# Fitting a nanobody to the ribonuclease YbeY

YbeY is a bacterial endoribonuclease involved in ribosomal RNA maturation. The site considered here is largely helical, with loops along its edges, and it mixes aromatic side chains with histidines and acidic residues.

The target sequence: MSDNTFSLSSTIAHYPTFPYREMKDAILGKKYELSVAFVGTARAQKLNVAYRQKTYVPNVLSFPLDDAHGEIYLCPEIAYPEAKDFNLTKDGYIAFLFIHGLLHLKGHDHGATMEALEQRYMKRFNIA

The starting binder, a nanobody of 112 residues: EVQLVESGGGLVQAGGSLRLSCVASGIDISDNYMAWYRQPPGNERDWVATIFGSLTGYADSVKGRFTVSRDNAKNTLYLQMNSLEPEDTATYYCWDRDNNIWGQGTLVTVSS

Computed backbone of the complex, before any changes:
Amino acid sequence: MSDNTFSLSSTIAHYPTFPYREMKDAILGKKYELSVAFVGTARAQKLNVAYRQKTYVPNVLSFPLDDAHGEIYLCPEIAYPEAKDFNLTKDGYIAFLFIHGLLHLKGHDHGATMEALEQRYMKRFNIA
Amino acid sequence: EVQLVESGGGLVQAGGSLRLSCVASGIDISDNYMAWYRQPPGNERDWVATIFGSLTGYADSVKGRFTVSRDNAKNTLYLQMNSLEPEDTATYYCWDRDNNIWGQGTLVTVSS
Repeated sequence: MSDNTFSLSSTIAHYPTFPYREMKDAILGKKYELSVAFVGTARAQKLNVAYRQKTYVPNVLSFPLDDAHGEIYLCPEIAYPEAKDFNLTKDGYIAFLFIHGLLHLKGHDHGATMEALEQRYMKRFNIA
Repeated sequence: EVQLVESGGGLVQAGGSLRLSCVASGIDISDNYMAWYRQPPGNERDWVATIFGSLTGYADSVKGRFTVSRDNAKNTLYLQMNSLEPEDTATYYCWDRDNNIWGQGTLVTVSS
């Protein structure tokens, strides 16, 4: 198992505890190199402006660097209020956003297949 | 031009059903955080339903009666409204949070 295939960092004080590496390995494979960062609203917005030319504050961003390397940015501050809209816990919604981001990096387009995989992994990792 | 256009409103008797459509043009809504809101006459807009990826959520007043869905091939958001009540009378708006764009609305009138 490669020591360099998963990193997790945070510029914010608190973020949910989940088996992020296990989730990444299940969806992208052990050899895929993923960097995950938890960020505040200002940094999330700057990334969205810089890379997508959008000004809203995103809850998650996924950037494929190449076929085997990618980045995911998560913003709990914007995401947490959204969780109640879906009858999820705040932490459960962060885990959903991470799965959503992983499936994007895997190359899925939005549609019935990606939605089915989202729910399958939510169930597999016991996320509520 | 970027816009959302709602349709499918009209007059319906209590207990009836309607399906609203929100067609997006100039943007792709397939990965967007989308919602339905409604504005009863003389009142503020109230949240109705939200969809993002495989997740859907509903206001307590519509749970079990309304279903939000999306057809990505048609770039269209739907709201299926069943067991309609007079209190559901409102102008219904679709909202794309990612682009902060609202449609012009479609009027639903539920008569007793």

Numbering runs sequentially along each chain and follows no antibody scheme. All structures and binding effects here are computed, not measured.

On the target, F86, L88, Y93, F96 and L97 form a hydrophobic patch. Around it lie E82 and D85, a helical stretch carrying E115, E118 and Q119, and the histidines H100, H104 and H110. Every mutation is in the binder, and each variant is compared with its parent, the best design so far.

## The histidines and the acidic edges

Would the nanobody bind better or worse after D to T at position 31, R to Y at 97 and N to Q at 99? Worse, the prediction says. In CDR1, D31 hydrogen bonds to the target's H100, H104 and H110, while T31 keeps only the H104 bond and leans on M114. In CDR3, position 97 trades its salt bridge with the target's E82 for contacts with Y56 and the V57 backbone. Q99 still bonds to the target's K54, so the lost polar contacts at 31 and 97 are the likelier causes.

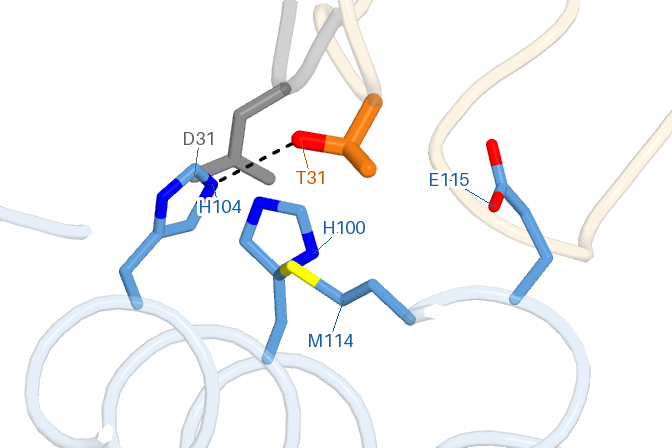
D to T at position 31 near the target's H100, H104 and M114, with the old binder laid onto the new pose and the old side chain gray, the new one orange and target residues blue. Throughout, dashed lines are the polar contacts of just the one model drawn; the text counts only contacts that most of the models share.

Does Y to R at position 33, together with S to K at 54, improve or worsen binding? It is predicted to worsen it greatly, and the variant finds no reliable binding position. The parent's Y33 rests on the target's E82 and F86 and hydrogen bonds to D85. Its S54, in CDR2, bonds to the target's E118 and Q119. Positive charges look attractive near these acids, but long side chains may not fit.

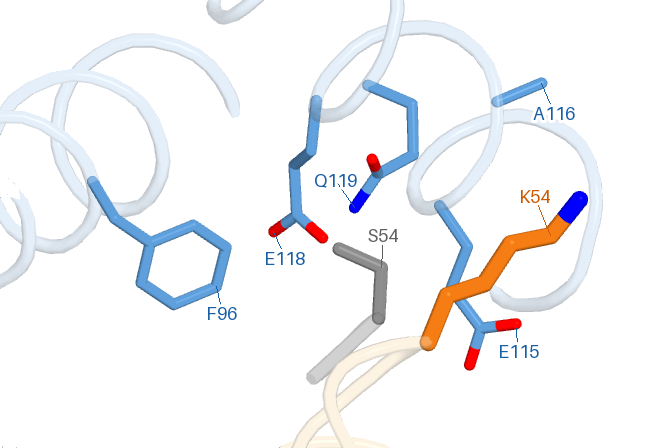
S to K at position 54, with the target's E115, E118 and Q119.

Is binding gained or reduced with S to K at position 54 and R to T at 97? Sharply reduced, by prediction, and again the complex is uncertain. Threonine cannot replace the salt bridge to the target's E82. The recurring lysine casts suspicion on position 54, though it is not tested alone.

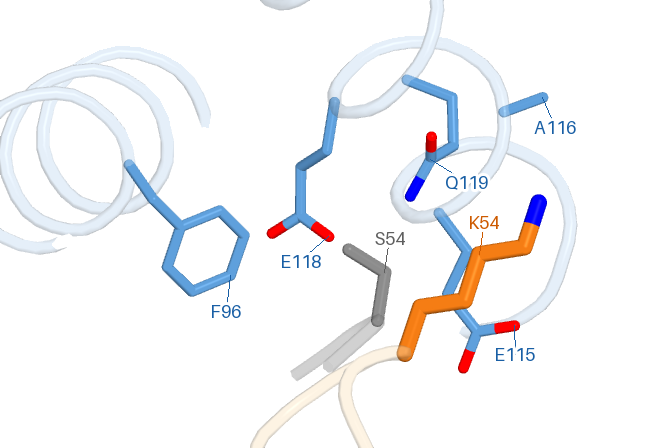
S to K at position 54, beside the target's F96, E115 and E118.

Is binding worse or better with Y to N at position 33 and G to W at 57? Much worse, the model suggests, with no dependable placement. Asparagine gives up the ring that lies against the target's F86. Tryptophan adds great bulk where the binder's G57 just grazes the target's D85 and F86, so crowding is plausible.

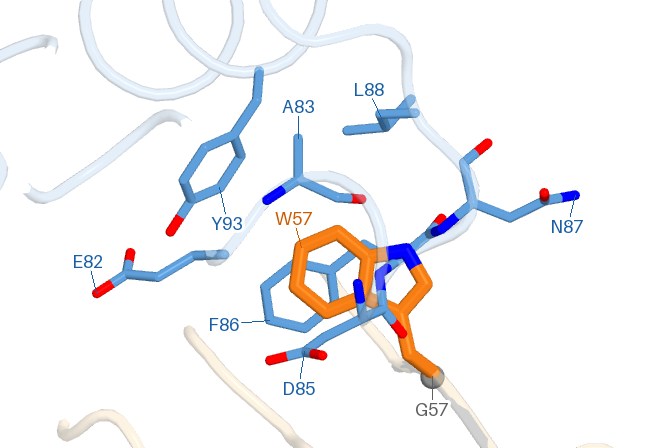
G to W at position 57, with the variant laid onto the parent's pose near the target's D85, F86 and N87.

## Around the hydrophobic patch

If a variant with G to L at position 53 were built, would it beat the parent? Probably not; it is predicted to fall short. Leucine reaches the target's F96 and H100, but the binder's neighboring F52 loses both, and its D31 loses the bond to H100. The new side chain seems to displace contacts that were already there.

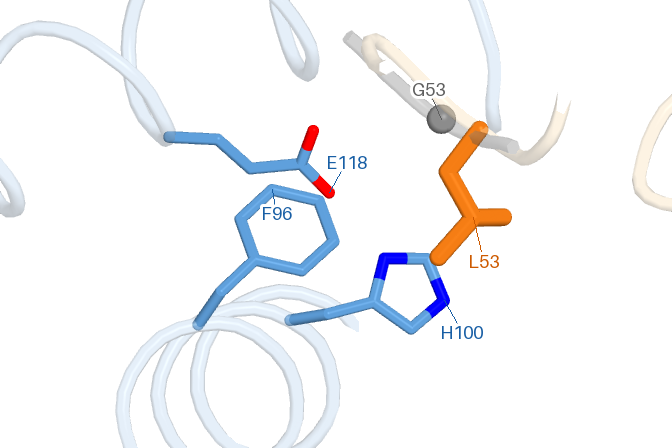
G to L at position 53, with the target's F96, H100 and E118.

Would binding be better or worse after D to E at position 31 and L to M at 55? Worse, in the model. E31 stays against the target's H104 and H110 but now hydrogen bonds only to H110. The parent's L55 nestles among the target's F86, L88, Y93 and F96, and methionine misses Y93. Either loss could be responsible.

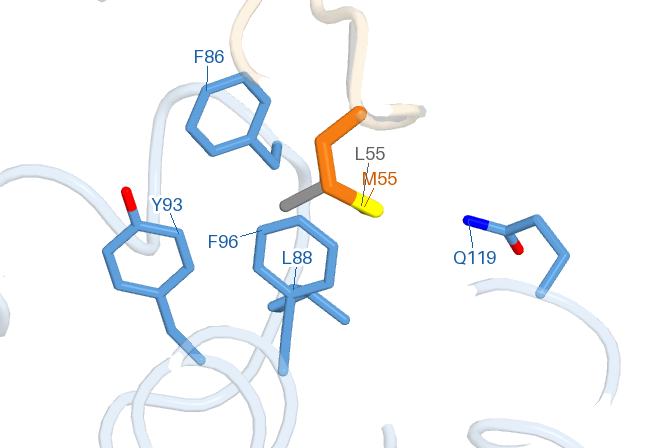
L to M at position 55, among the target's F86, L88, Y93 and F96.

Can we tell whether S to K at position 54, L to F at 55 and G to V at 57 improve or worsen binding? They are expected to worsen it severely, leaving no trustworthy model of the complex. All three enlarge CDR2 residues lying close to the target, which may keep the loop from seating between F86 and E118.

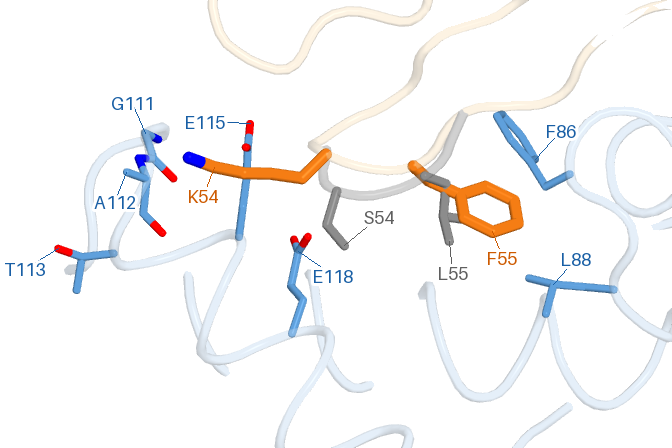
S to K at position 54 and L to F at 55, with the variant laid onto the parent's pose near the target's F86, L88, E115 and E118.

Is binding gained or reduced with S to N at position 30? Neither; the prediction is about the same. Both residues touch the target's H110. The binder's D31 loses its hydrogen bond to that histidine, apparently at little cost.

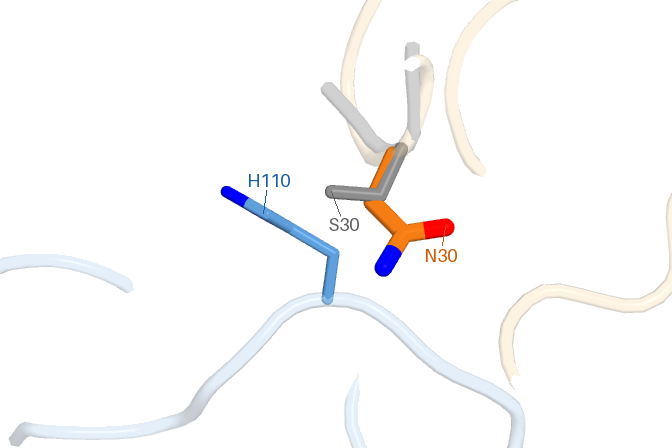
S to N at position 30, next to the target's H110.

Is binding worse or better with G to W at position 53 and L to I at 55? Far worse, as computed, and no convincing pose emerges. If leucine at 53 already crowds the binder's F52, tryptophan probably does more harm. Isoleucine also branches closer to the backbone than leucine, and may sit less well in the target's hydrophobic patch.

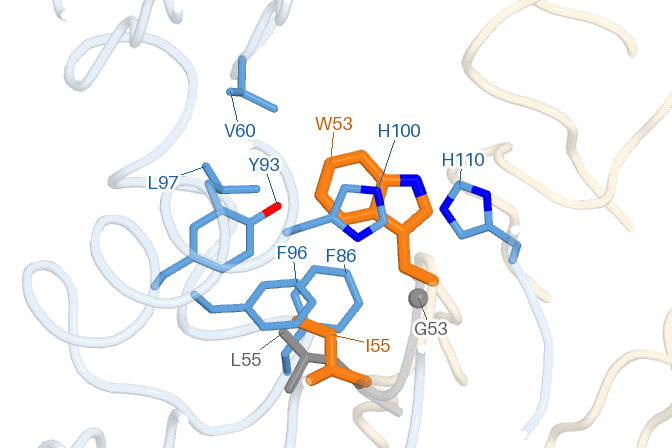
L to I at position 55 and G to W at 53, with the target's F86, Y93, F96 and H100.

Would a variant with S to D at position 54, T to A at 56 and D to I at 98 outdo the parent? Probably not; it is predicted to fall far behind, and how it would sit is unclear. Aspartate would face the target's E115 and E118, inviting repulsion, and isoleucine cannot make the parent's side-chain hydrogen bond from 98 to the target's Y56. The binder's T56 has little contact to lose.

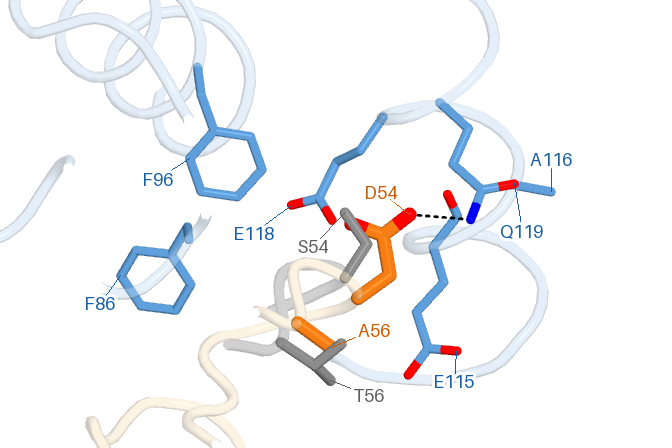
S to D at position 54 and T to A at 56, near the target's F86, E115, E118 and Q119.

## CDR2 against the target's F86 and F96

Would the nanobody bind better or worse after G to A at position 57? Worse, according to the model. The new methyl group presses on the target's D85 and F86, which glycine only brushes. Those contacts don't explain the decline, though the space may be tight or the backbone may need glycine's flexibility.

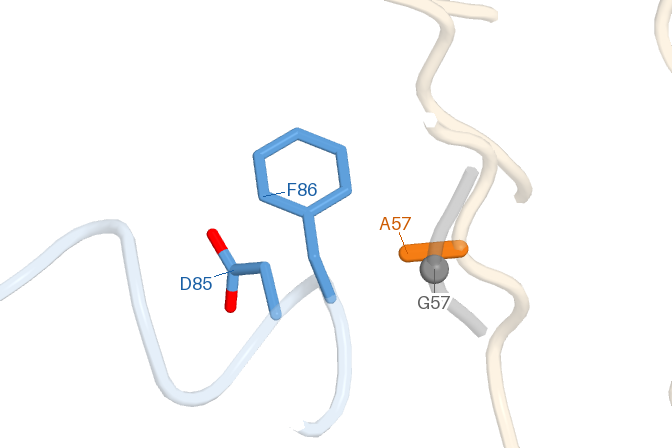
G to A at position 57, facing the target's D85 and F86.

Does G to A at position 53 improve or worsen binding? It improves predicted binding, and this variant becomes the parent. Glycine hardly touches the target, whereas alanine settles against F96 without pushing the binder's F52 off its partners. There appears to be room for a methyl group here, but not for leucine.

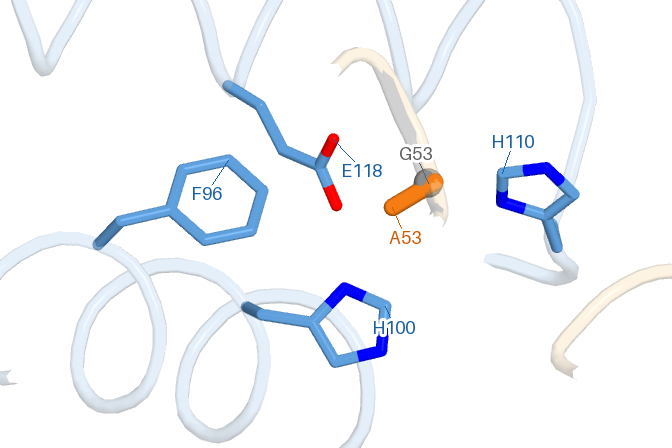
G to A at position 53, with the target's F96, H100 and E118.

Is binding gained or reduced with L to Q at position 55, T to R at 56 and R to I at 97? Reduced, the calculation suggests. R56 gains a salt bridge to the target's E115, but the binder's I97 loses the one to E82 and finds no lasting partner. Q55 brings a polar amide into the target's hydrophobic patch and loses Y93. The new ion pair seems unable to cover these costs.

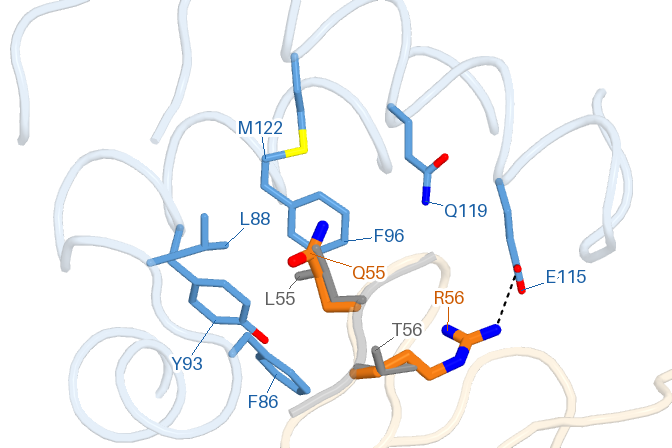
L to Q at position 55 and T to R at 56, with the target's F86, Y93, F96 and E115.

Is binding worse or better with L to F at position 55 alone? Much worse, by prediction. The ring touches the target's F86, L88 and F96 but misses Y93, and the binder's S54 no longer lies as closely against E118. An aromatic residue might seem natural among aromatics, yet its shape probably disturbs the loop's fit.

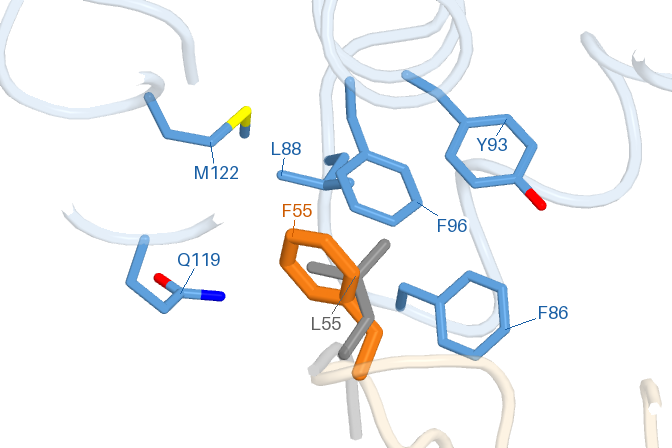
L to F at position 55, among the target's F86, L88, Y93 and F96.

If we built the variant with L to T at position 55, would it beat the parent? Probably not; the model puts it far behind. The shorter, more polar threonine retains the target's F86 and F96 but reaches neither L88 nor Y93. With both larger and smaller replacements faring badly, the pocket appears to select for leucine's shape.

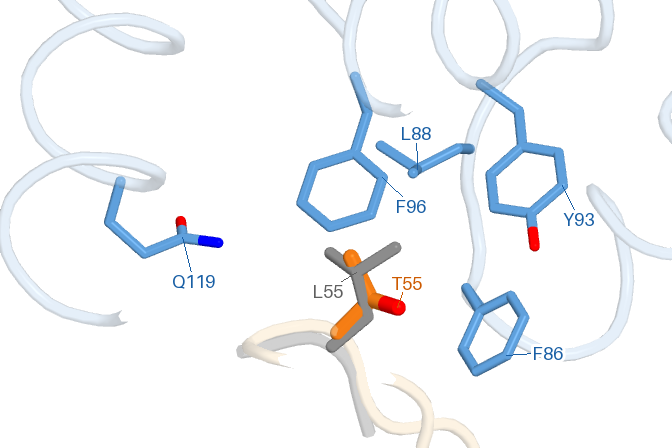
L to T at position 55, with the target's F86, L88, Y93 and F96.

## The rim, from H110 to D85

Would binding be better or worse after S to A at position 30, R to K at 97 and D to N at 98? Better, in the prediction, and all three mutations carry forward. A30 still touches the target's H110, K97 keeps the salt bridge to E82, and N98 rests on Y56 as aspartate does in this parent. The binder's W47 even loses contact with the target's D85, so contacts don't explain the gain. Removing a negative charge near an acidic surface may help.

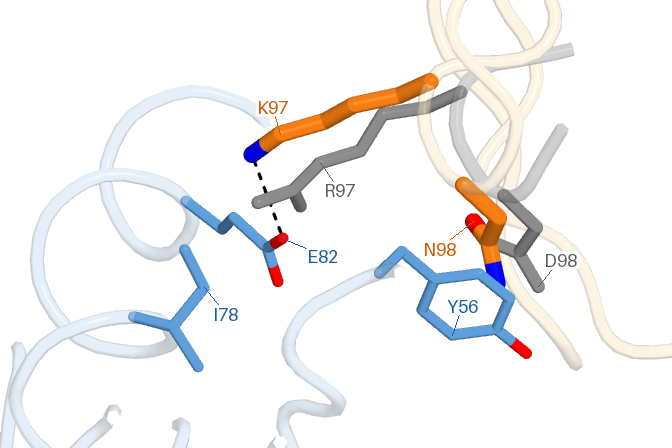
R to K at position 97 and D to N at 98, with the target's Y56, I78 and E82.

Do D to E at position 31 and Y to V at 33 improve or worsen binding? They are predicted to improve it, making this the new parent. E31 gives up hydrogen bonds to the target's H100 and H104 and forms a salt bridge with R52. V33 makes only glancing contact, but the binder's W47 and T50 now lie against the target's D85, with T50 supplying the hydrogen bond that tyrosine made. Removing the ring may let these surfaces close up. Since E31 also appears in an earlier, less favored variant, the credit stays with the pair.

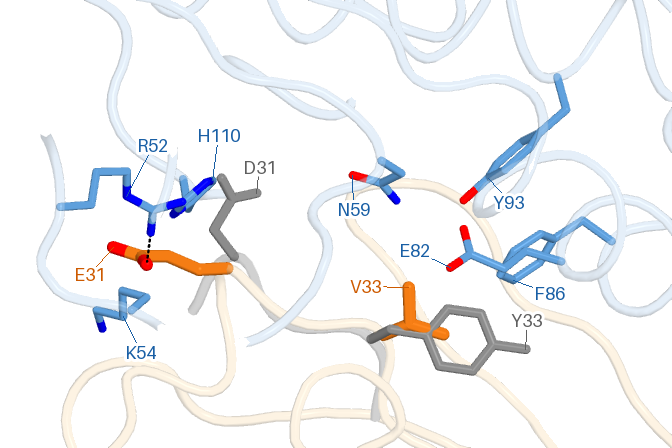
D to E at position 31 and Y to V at 33, with the target's R52, E82, F86 and H110.

Is binding gained or reduced with T to Q at position 50 and L to F at 55? Greatly reduced, the model says. Q50 touches the target's D85 and F86 but loses the hydrogen bond to D85. F55 again misses the target's Y93, despite reaching M122. It does badly on its own, so glutamine's share is unclear.

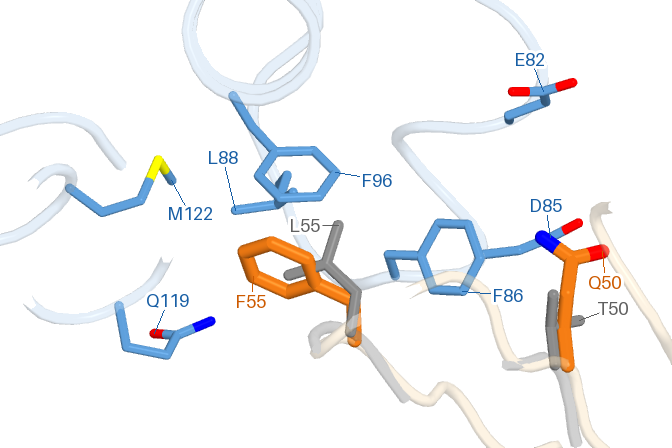
L to F at position 55 and T to Q at 50, with the target's D85, F86, F96 and M122.

Is binding worse or better with D to S at position 28, A to L at 30 and N to V at 98? Far worse, as predicted. S28 loses a faint contact with the target's H110, L30 touches that histidine and adds a backbone hydrogen bond, and V98 stays on the target's Y56. These modest changes don't account for so large a drop.

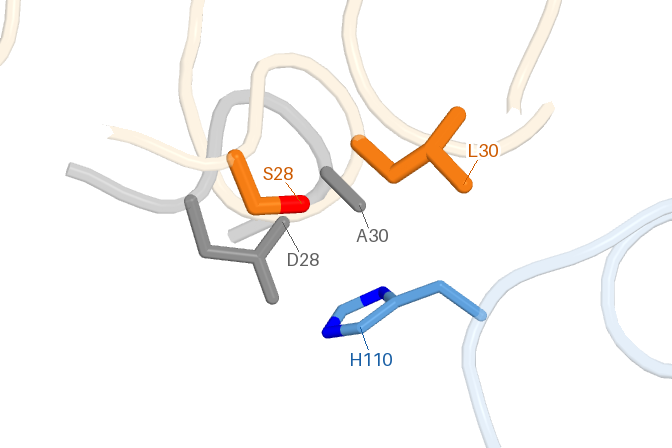
A to L at position 30 and D to S at 28, beside the target's H110.

## The whole interface

The best design carries A30, E31, V33, A53, K97 and N98. It is predicted to bind far better than the starting nanobody, with a confidently modelled interface.

Its sequence: EVQLVESGGGLVQAGGSLRLSCVASGIDIAENVMAWYRQPPGNERDWVATIFASLTGYADSVKGRFTVSRDNAKNTLYLQMNSLEPEDTATYYCWDKNNNIWGQGTLVTVSS

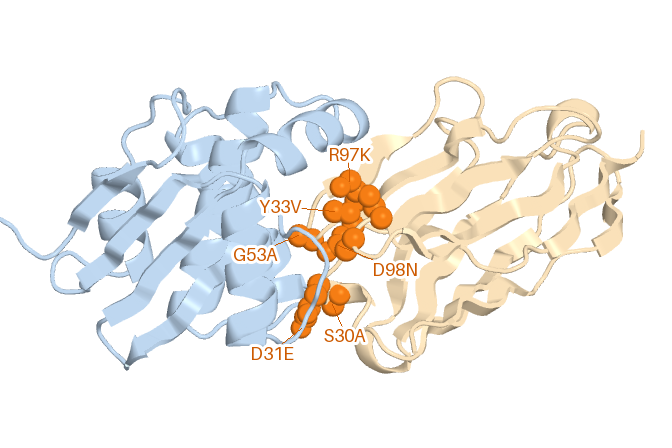
The final complex, with the target pale blue, the binder pale orange and side chains that differ from the start shown as orange spheres.

The predictions favor a closely fitted CDR2. The binder's F52 covers the target's F86, F96, L97 and H100, and its L55 fills the pocket extending to L88 and Y93. Their neighbors do best when small: alanine at 53, glycine at 57, and serine at 54 to hydrogen bond with the target's E118 and Q119.

Around that core, the favored design pairs charges: the binder's E31 with the target's R52, K97 with E82, and framework R70 with E115. The binder's T50 hydrogen bonds to the target's D85, with W47 alongside and a compact valine at 33. Its A30 and N98 rest on the target's H110 and Y56. Support for these rim choices comes mostly from combined mutations, so it is less certain.

The predictions argue against bulk at 53, any enlargement at 57 and replacing L55. Variants that put a charge at 54 or remove the positive charge at 97 also fare poorly, though always alongside other mutations. On this surface, an extra contact seems to help only when the existing fit survives it.